Researcher: The target is human carboxypeptidase Z (CPZ).

Target sequence: NPAGECHRPPAADSATCVDLQLRTCSDAAYNHTTFPNLLQHRSWEVVEASSEYILLSVLHQLLEGQCNPDLRLLGCAVLAPRCEGGWVRRPCRHICEGLREVCQPAFDAIDMAWPYFLDCHRYFTREDEGCYDP

Starting antibody Fv: VH: QVQLVQSGAEVKKPGATVKISCKVSGGTFSYYAMHWVQQAPGKGLEWMGRIIPIFGTARYDPKFQGRVTITADTSTDTAYMELSSLRSEDTAVYYCARGFYDFLYDEGMDVWGQGTLVTVSS VL: DIVMTQSPDSLAVSLGERATINCKSSQSVLFSMNNKNYLAWYQQKPGQPPKLLIYWASTRESGVPDRFSGSGSGTDFTLTISSLQAEDVAVYYCQQYYSRWTFGQGTKLEQL

Predicted complex (target, then binder):
Amino acid sequence: NPAGECHRPPAADSATCVDLQLRTCSDAAYNHTTFPNLLQHRSWEVVEASSEYILLSVLHQLLEGQCNPDLRLLGCAVLAPRCEGGWVRRPCRHICEGLREVCQPAFDAIDMAWPYFLDCHRYFTREDEGCYDP
Amino acid sequence: QVQLVQSGAEVKKPGATVKISCKVSGGTFSYYAMHWVQQAPGKGLEWMGRIIPIFGTARYDPKFQGRVTITADTSTDTAYMELSSLRSEDTAVYYCARGFYDFLYDEGMDVWGQGTLVTVSS
Amino acid sequence: DIVMTQSPDSLAVSLGERATINCKSSQSVLFSMNNKNYLAWYQQKPGQPPKLLIYWASTRESGVPDRFSGSGSGTDFTLTISSLQAEDVAVYYCQQYYSRWTFGQGTKLEQL
Repeated sequence: NPAGECHRPPAADSATCVDLQLRTCSDAAYNHTTFPNLLQHRSWEVVEASSEYILLSVLHQLLEGQCNPDLRLLGCAVLAPRCEGGWVRRPCRHICEGLREVCQPAFDAIDMAWPYFLDCHRYFTREDEGCYDP
Repeated sequence: QVQLVQSGAEVKKPGATVKISCKVSGGTFSYYAMHWVQQAPGKGLEWMGRIIPIFGTARYDPKFQGRVTITADTSTDTAYMELSSLRSEDTAVYYCARGFYDFLYDEGMDVWGQGTLVTVSS
Repeated sequence: DIVMTQSPDSLAVSLGERATINCKSSQSVLFSMNNKNYLAWYQQKPGQPPKLLIYWASTRESGVPDRFSGSGSGTDFTLTISSLQAEDVAVYYCQQYYSRWTFGQGTKLEQL
């Protein structure tokens, strides 16, 4: 929705959708993403070398399975945002907030701050703005 | 032909500390967690802890918490396990073993070191 | 913590016969998102380190003979050696790696 309907505006760069190629995100419910991603990475090589991606790949072991396993997919939605028909869809804020509430104790138990790239207000949008559930 | 090569056998007295090295050769250090496993004579395998070297983070089994320290040096591709306040029941073979740290692709502990015998005797 | 229990503690099997070793976890080791069981089997011969045989409950590691197979899901798992050979005399361990890492107590397999 254009202007608040079902159409969302494209990413700041090109609205070109490309194949999702991140191994840690291979089980995502969508197959296409775009560059730059929500963290402004511009290539798969940059994403795969990033500390953000590496953190997602170790996250289950770090948290010892103590919180909802969907947290990894939340991070995938930031590093490889869903792209459909030339439009970028942002992940839902309420999903991020719910996962933070459930997972924060697991992060506290290992003295690890909630990851900055999972800031629910910066990278995640409200339901009435056409977000998706990662 | 990845190999995990451990330091040699040690004889220690009760109350002492031992530090065992585990060097990775012929393969990559950076995509793996390094685990340490104790095996007392005639007994089974017991997980002690692991480190993820690229983050420098270690976790330990509660049985060893407070006495074990696991570290890694990414410049030499070597992991270390230090066990303090040794007791006679710590007499065991100690193994290092690697496992891929990405949970989706974790295929178990696929490469093991040769083992290091630590004998604790008065 | 997920506790792993093997049965039997030991068994003796004639050459060419089938050997069956059971492993039970106190909690499911199935990861629903990829539908894989995070369960491994290791073989350990005297004086040697353990050797990985099976991962994800049923996938043979490269170089492991076809006579070794793993089966089961959730909490109940089985290692089967379809036709025992002399070199299969060893102790076998199951291990979960879904949440932390825990080994079963081991099963000693002997030639009858």

Modeller: All structures and outcomes here are computed predictions, and none has been confirmed by experiment.

Researcher: Numbering each chain sequentially, what does heavy L104D in CDR-H3 do?

Modeller: It ranks far lower than the parent sequence. The leucine rests against target T24 and R72, and with aspartate the antibody cannot be placed reliably. An acid might seem a natural partner for arginine, but this spot probably needs leucine's nonpolar bulk.

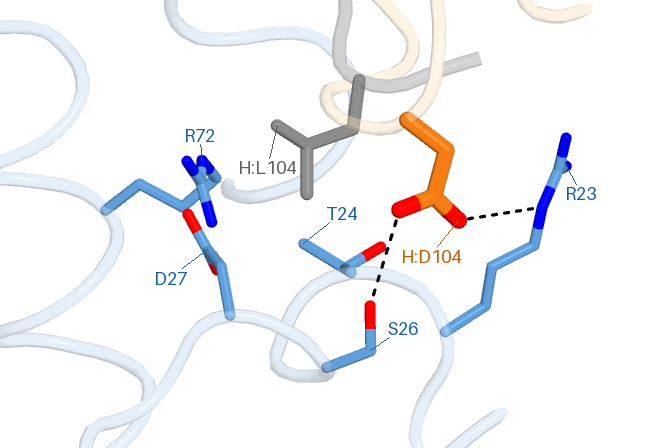
Heavy L104D near target T24, D27 and R72, with the old side chain gray, the new one orange and target residues blue. These views use one predicted model apiece and draw its polar contacts as dashes; a bond that most other predictions lack is treated as absent in the text.

Researcher: How about light F31E, in CDR-L1?

Modeller: That candidate also ranks far lower. The phenylalanine lies against target P69, and aromatic rings often pair well with proline. Glutamate leaves the docking uncertain, plausibly because a flexible, charged side chain cannot replace that flat surface.

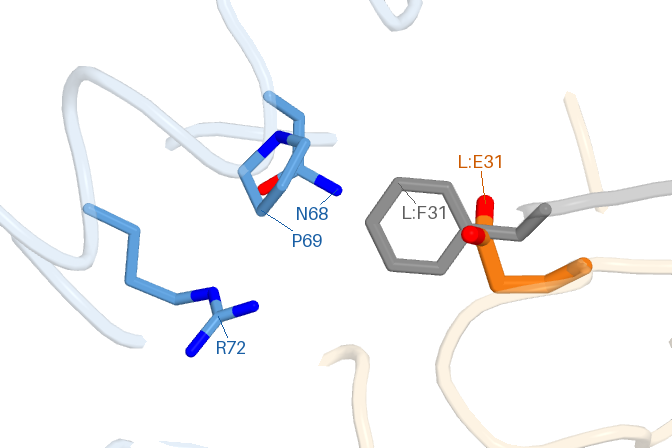
Light F31E with target N68, P69 and R72.

Researcher: And heavy F103T, in CDR-H3?

Modeller: Far lower than the parent sequence. Heavy F103 sits against target H60, while the threonine version yields no dependable complex to inspect. Short and branched close to the backbone, threonine may simply fail to reach the histidine.

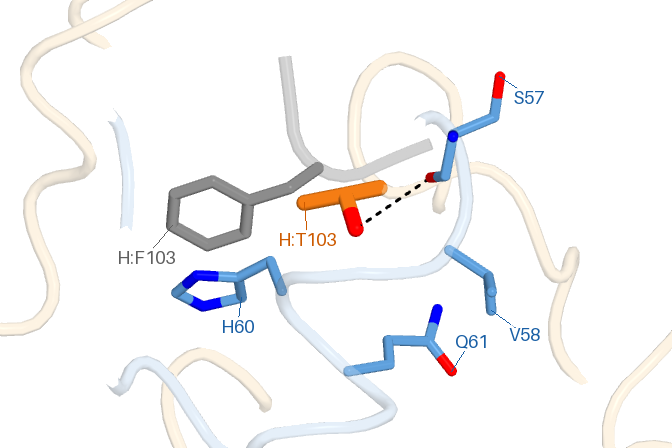
Heavy F103T with target S57, V58, H60 and Q61.

Researcher: What happens with light S99Y, in CDR-L3?

Modeller: It ranks much lower, so the starting design remains the parent sequence. The serine hydrogen-bonds to the backbone of target E64, in a loop. With tyrosine, the prediction settles on no trustworthy arrangement. Both residues carry a hydroxyl, but tyrosine holds it much farther out, on a ring that may not fit here.

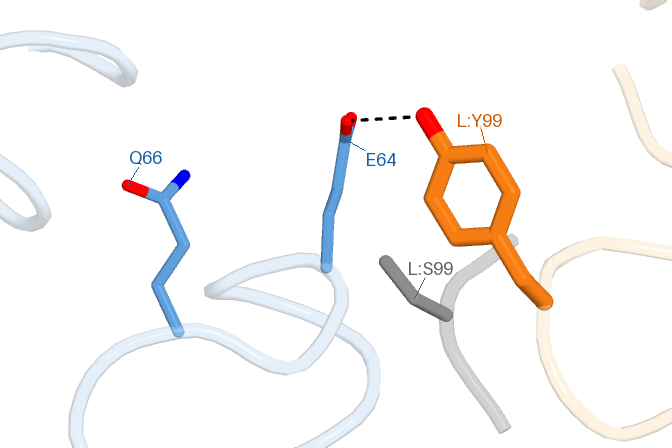
Light S99Y with target E64 and Q66.

Researcher: What does light F31Y do?

Modeller: This candidate ranks higher and becomes the parent sequence. The ring still meets target P69, and the residue now hydrogen-bonds to target D27, D70 and R72. The added hydroxyl seems to engage the polar surroundings without sacrificing the ring's fit.

Elsewhere, the backbone of heavy F100 gains a hydrogen bond to target Q61, and heavy L104 and light M33 come against target D27. Heavy I54 loses touch with target I54, as does light M33 with target P69.

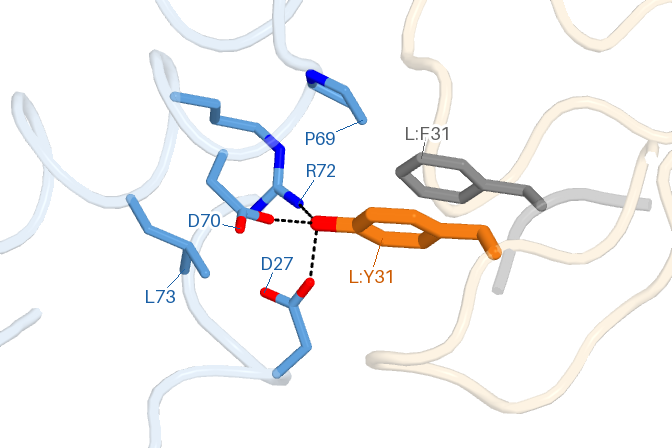
Light F31Y with target D27, P69, D70 and R72.

Researcher: How does light Y98M, in CDR-L3, compare?

Modeller: It ranks about level and is not kept. This position hydrogen-bonds to target H60 through its backbone, and methionine preserves that bond, which may explain the tolerance. Other shifts appear to cancel: heavy R50, R59 and Y101 gain hydrogen bonds, while light Y31 and M33 let go of target D27 and light W101 leaves target Q61.

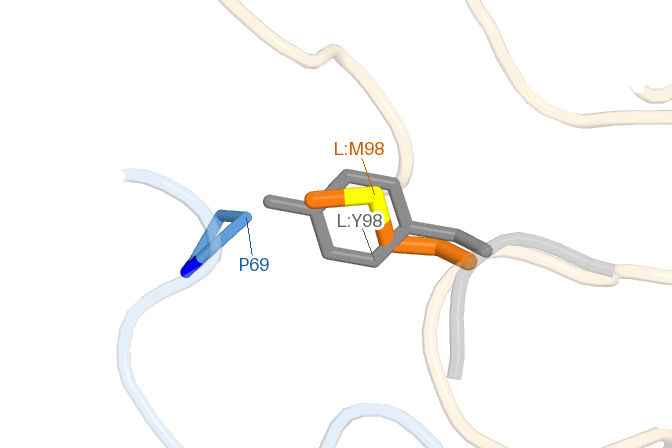
Light Y98M beside target P69.

Researcher: What about light Y31K?

Modeller: It ranks far lower than the parent sequence. Lysine removes both the ring against target P69 and the hydroxyl among target D27, D70 and R72, and the resulting placement is too doubtful to interpret. Since glutamate also fares badly here, the likely requirement is an aromatic ring, for which neither charge substitutes.

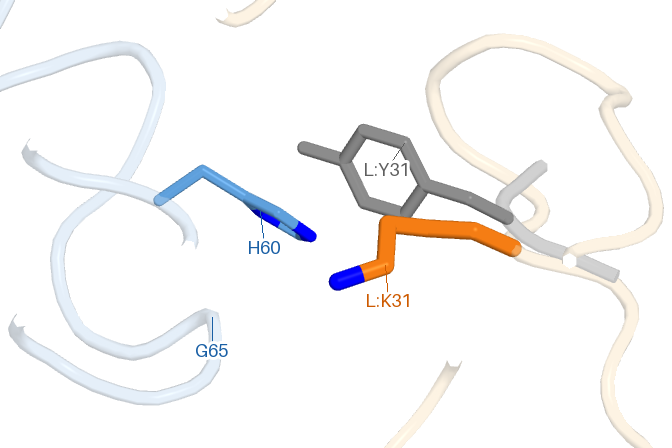
Light Y31K with target H60 and G65, the old binder laid onto the new pose.

Researcher: And heavy F100D, in CDR-H3?

Modeller: That ranks higher, and it joins light F31Y in the parent sequence. The phenylalanine engages the target only through a backbone hydrogen bond to Q61. Aspartate keeps it and adds a salt bridge to target R23, a plausible source of the gain.

The surroundings adjust too. Heavy Y31 meets target I54, and heavy R50 and R59 bond to the target backbone at L62 and A109, respectively. Contacts are lost between heavy I52 and target V58, light Y31 and target D27, and light W101 and target Q61.

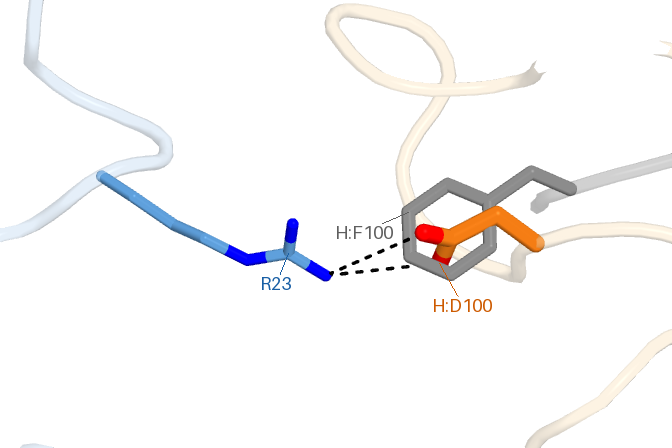
Heavy F100D beside target R23.

Researcher: Where does light M33Q, in CDR-L1, land?

Modeller: Roughly even with the parent sequence, so methionine stays. In the current parent, it touches target D27 and P69. Glutamine instead hydrogen-bonds to the backbone of target D27 and leans on target L73. Among other changes, heavy R50 gains a salt bridge to target E64 and heavy L104 loses target R72. It looks like an exchange of similarly useful contacts.

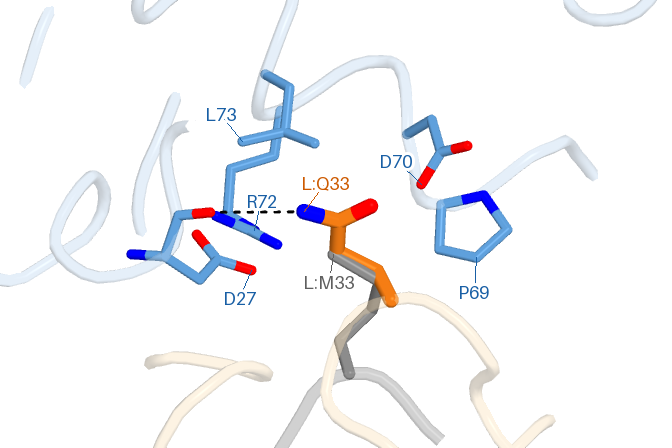
Light M33Q with target D27, P69, D70 and L73.

Researcher: What is the effect of heavy Y101E, in CDR-H3?

Modeller: The candidate ranks far lower. The tyrosine hydrogen-bonds to target R23 and covers target S57 and V58 on a helix. Glutamate could in principle pair with that arginine, but no credible complex emerges. Losing the ring's broad contact with the helix is a likely cause.

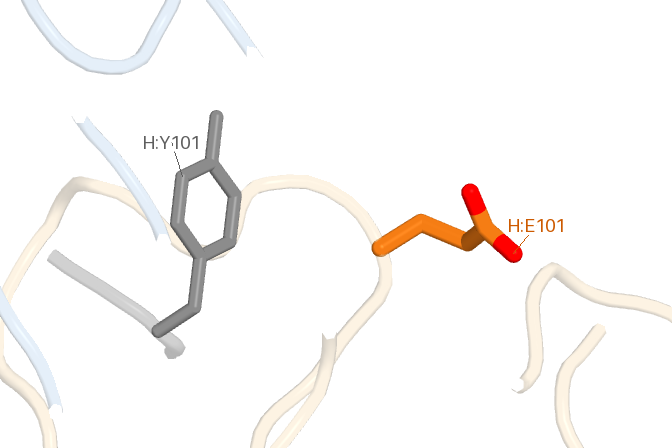
Heavy Y101E, the old binder laid onto the new pose, with no target residue near enough to draw.

Researcher: How does light M33E fare?

Modeller: It ranks lower. Methionine's contacts with target D27 and P69 give way to a negative charge close to target D70. Glutamine is similar in size and is tolerated, so repulsion is the likeliest explanation, although heavy R50 and I52 also lose their hold on target L62.

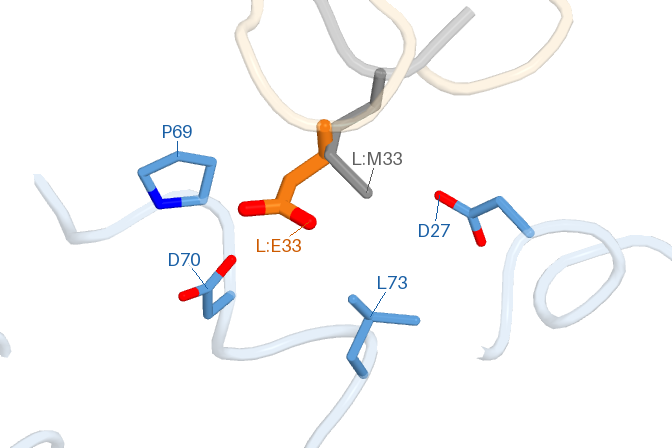
Light M33E with target D27, P69, D70 and L73.

Researcher: And heavy F103Q?

Modeller: Lower than the parent sequence as well. Glutamine still lies against target H60 and even hydrogen-bonds to it, but that apparently does not repay the loss of a large nonpolar surface. Farther away, heavy R50 and I52 part from target L62, while light W101 regains target Q61. An extra hydrogen bond does not guarantee a higher rank.

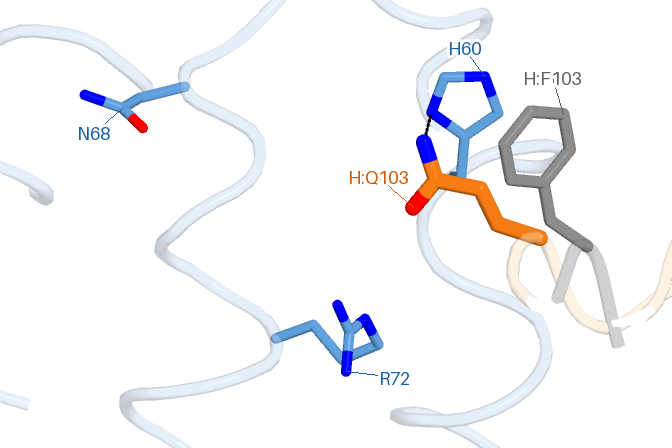
Heavy F103Q with target H60, N68 and R72.

Researcher: What does light M33K do?

Modeller: It ranks slightly higher and is carried forward. Lysine trades methionine's contacts with target D27 and P69 for packing and a salt bridge with target D70. Light R100 also gains a hydrogen bond to target E64, backbone to backbone. With glutamate lower, glutamine level and lysine a little higher, this position appears to respond to the charge on target D70.

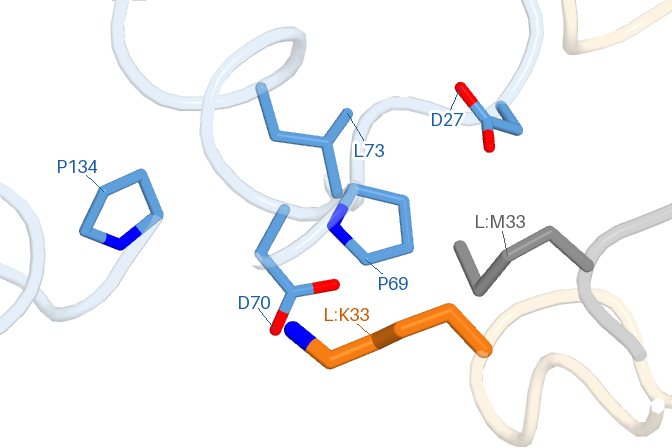
Light M33K with target D27, P69, D70, L73 and P134.

Researcher: How about heavy F103L?

Modeller: The rank is essentially unchanged, and phenylalanine stays. In this parent sequence it touches target H60 and P69, and leucine reaches both. Some heavy-chain contacts shift, with heavy I52 leaving target L62 and meeting target V58, for example. Threonine and glutamine come from earlier parents, but together the three edits suggest that this position needs hydrophobic bulk, which need not be aromatic.

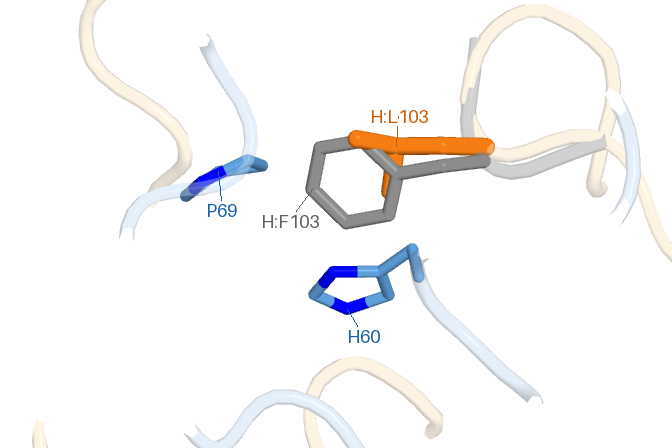
Heavy F103L with target H60 and P69.

Researcher: Which design ranks highest overall?

Modeller: The one combining light F31Y/M33K with heavy F100D. It ranks far higher than the start, and its interface is predicted with confidence.

Its sequence: VH: QVQLVQSGAEVKKPGATVKISCKVSGGTFSYYAMHWVQQAPGKGLEWMGRIIPIFGTARYDPKFQGRVTITADTSTDTAYMELSSLRSEDTAVYYCARGDYDFLYDEGMDVWGQGTLVTVSS VL: DIVMTQSPDSLAVSLGERATINCKSSQSVLYSKNNKNYLAWYQQKPGQPPKLLIYWASTRESGVPDRFSGSGSGTDFTLTISSLQAEDVAVYYCQQYYSRWTFGQGTKLEQL

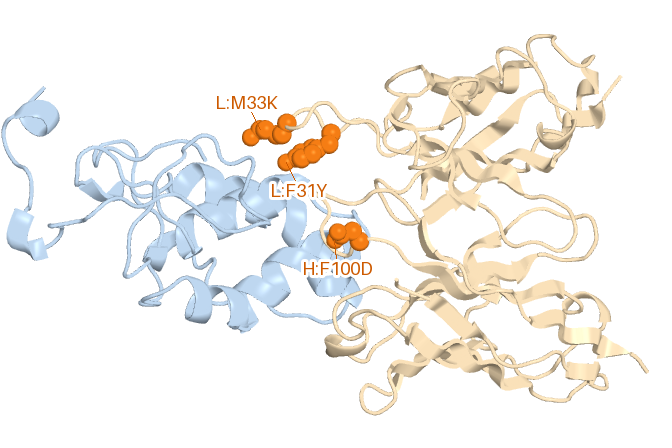
The whole final complex, with the target pale blue, the binder pale orange, and light Y31, light K33 and heavy D100 as orange spheres.

Researcher: What does this target want from a binder?

Modeller: The predictions favor large aromatic or hydrophobic side chains in CDR-H3: heavy Y101 over target S57 and V58, phenylalanine or leucine at heavy 103 against target H60 and P69, and heavy L104 against target T24, D27 and R72. At light 31 they favor tyrosine, with its ring on target P69 and its hydroxyl reaching target D70.

Around these, they favor complementary charges, with heavy D100 facing target R23 and, for a smaller gain, light K33 facing target D70. Light 99 appears to suit a small polar residue beside the target's E64 loop, whereas light 98 bonds through its backbone and tolerates methionine. The modelled interface also includes heavy F55 on target L55, V58 and L62, and salt bridges from heavy R59 and light R100 to target E64, though no candidate tests those positions.

The predictions disfavor an acid at light 33, a bulky ring at light 99 and polar replacements at heavy 103. They also weigh heavily against trading the packing at light 31, heavy 101 or heavy 104 for a charge, even when an opposite charge lies nearby on the target.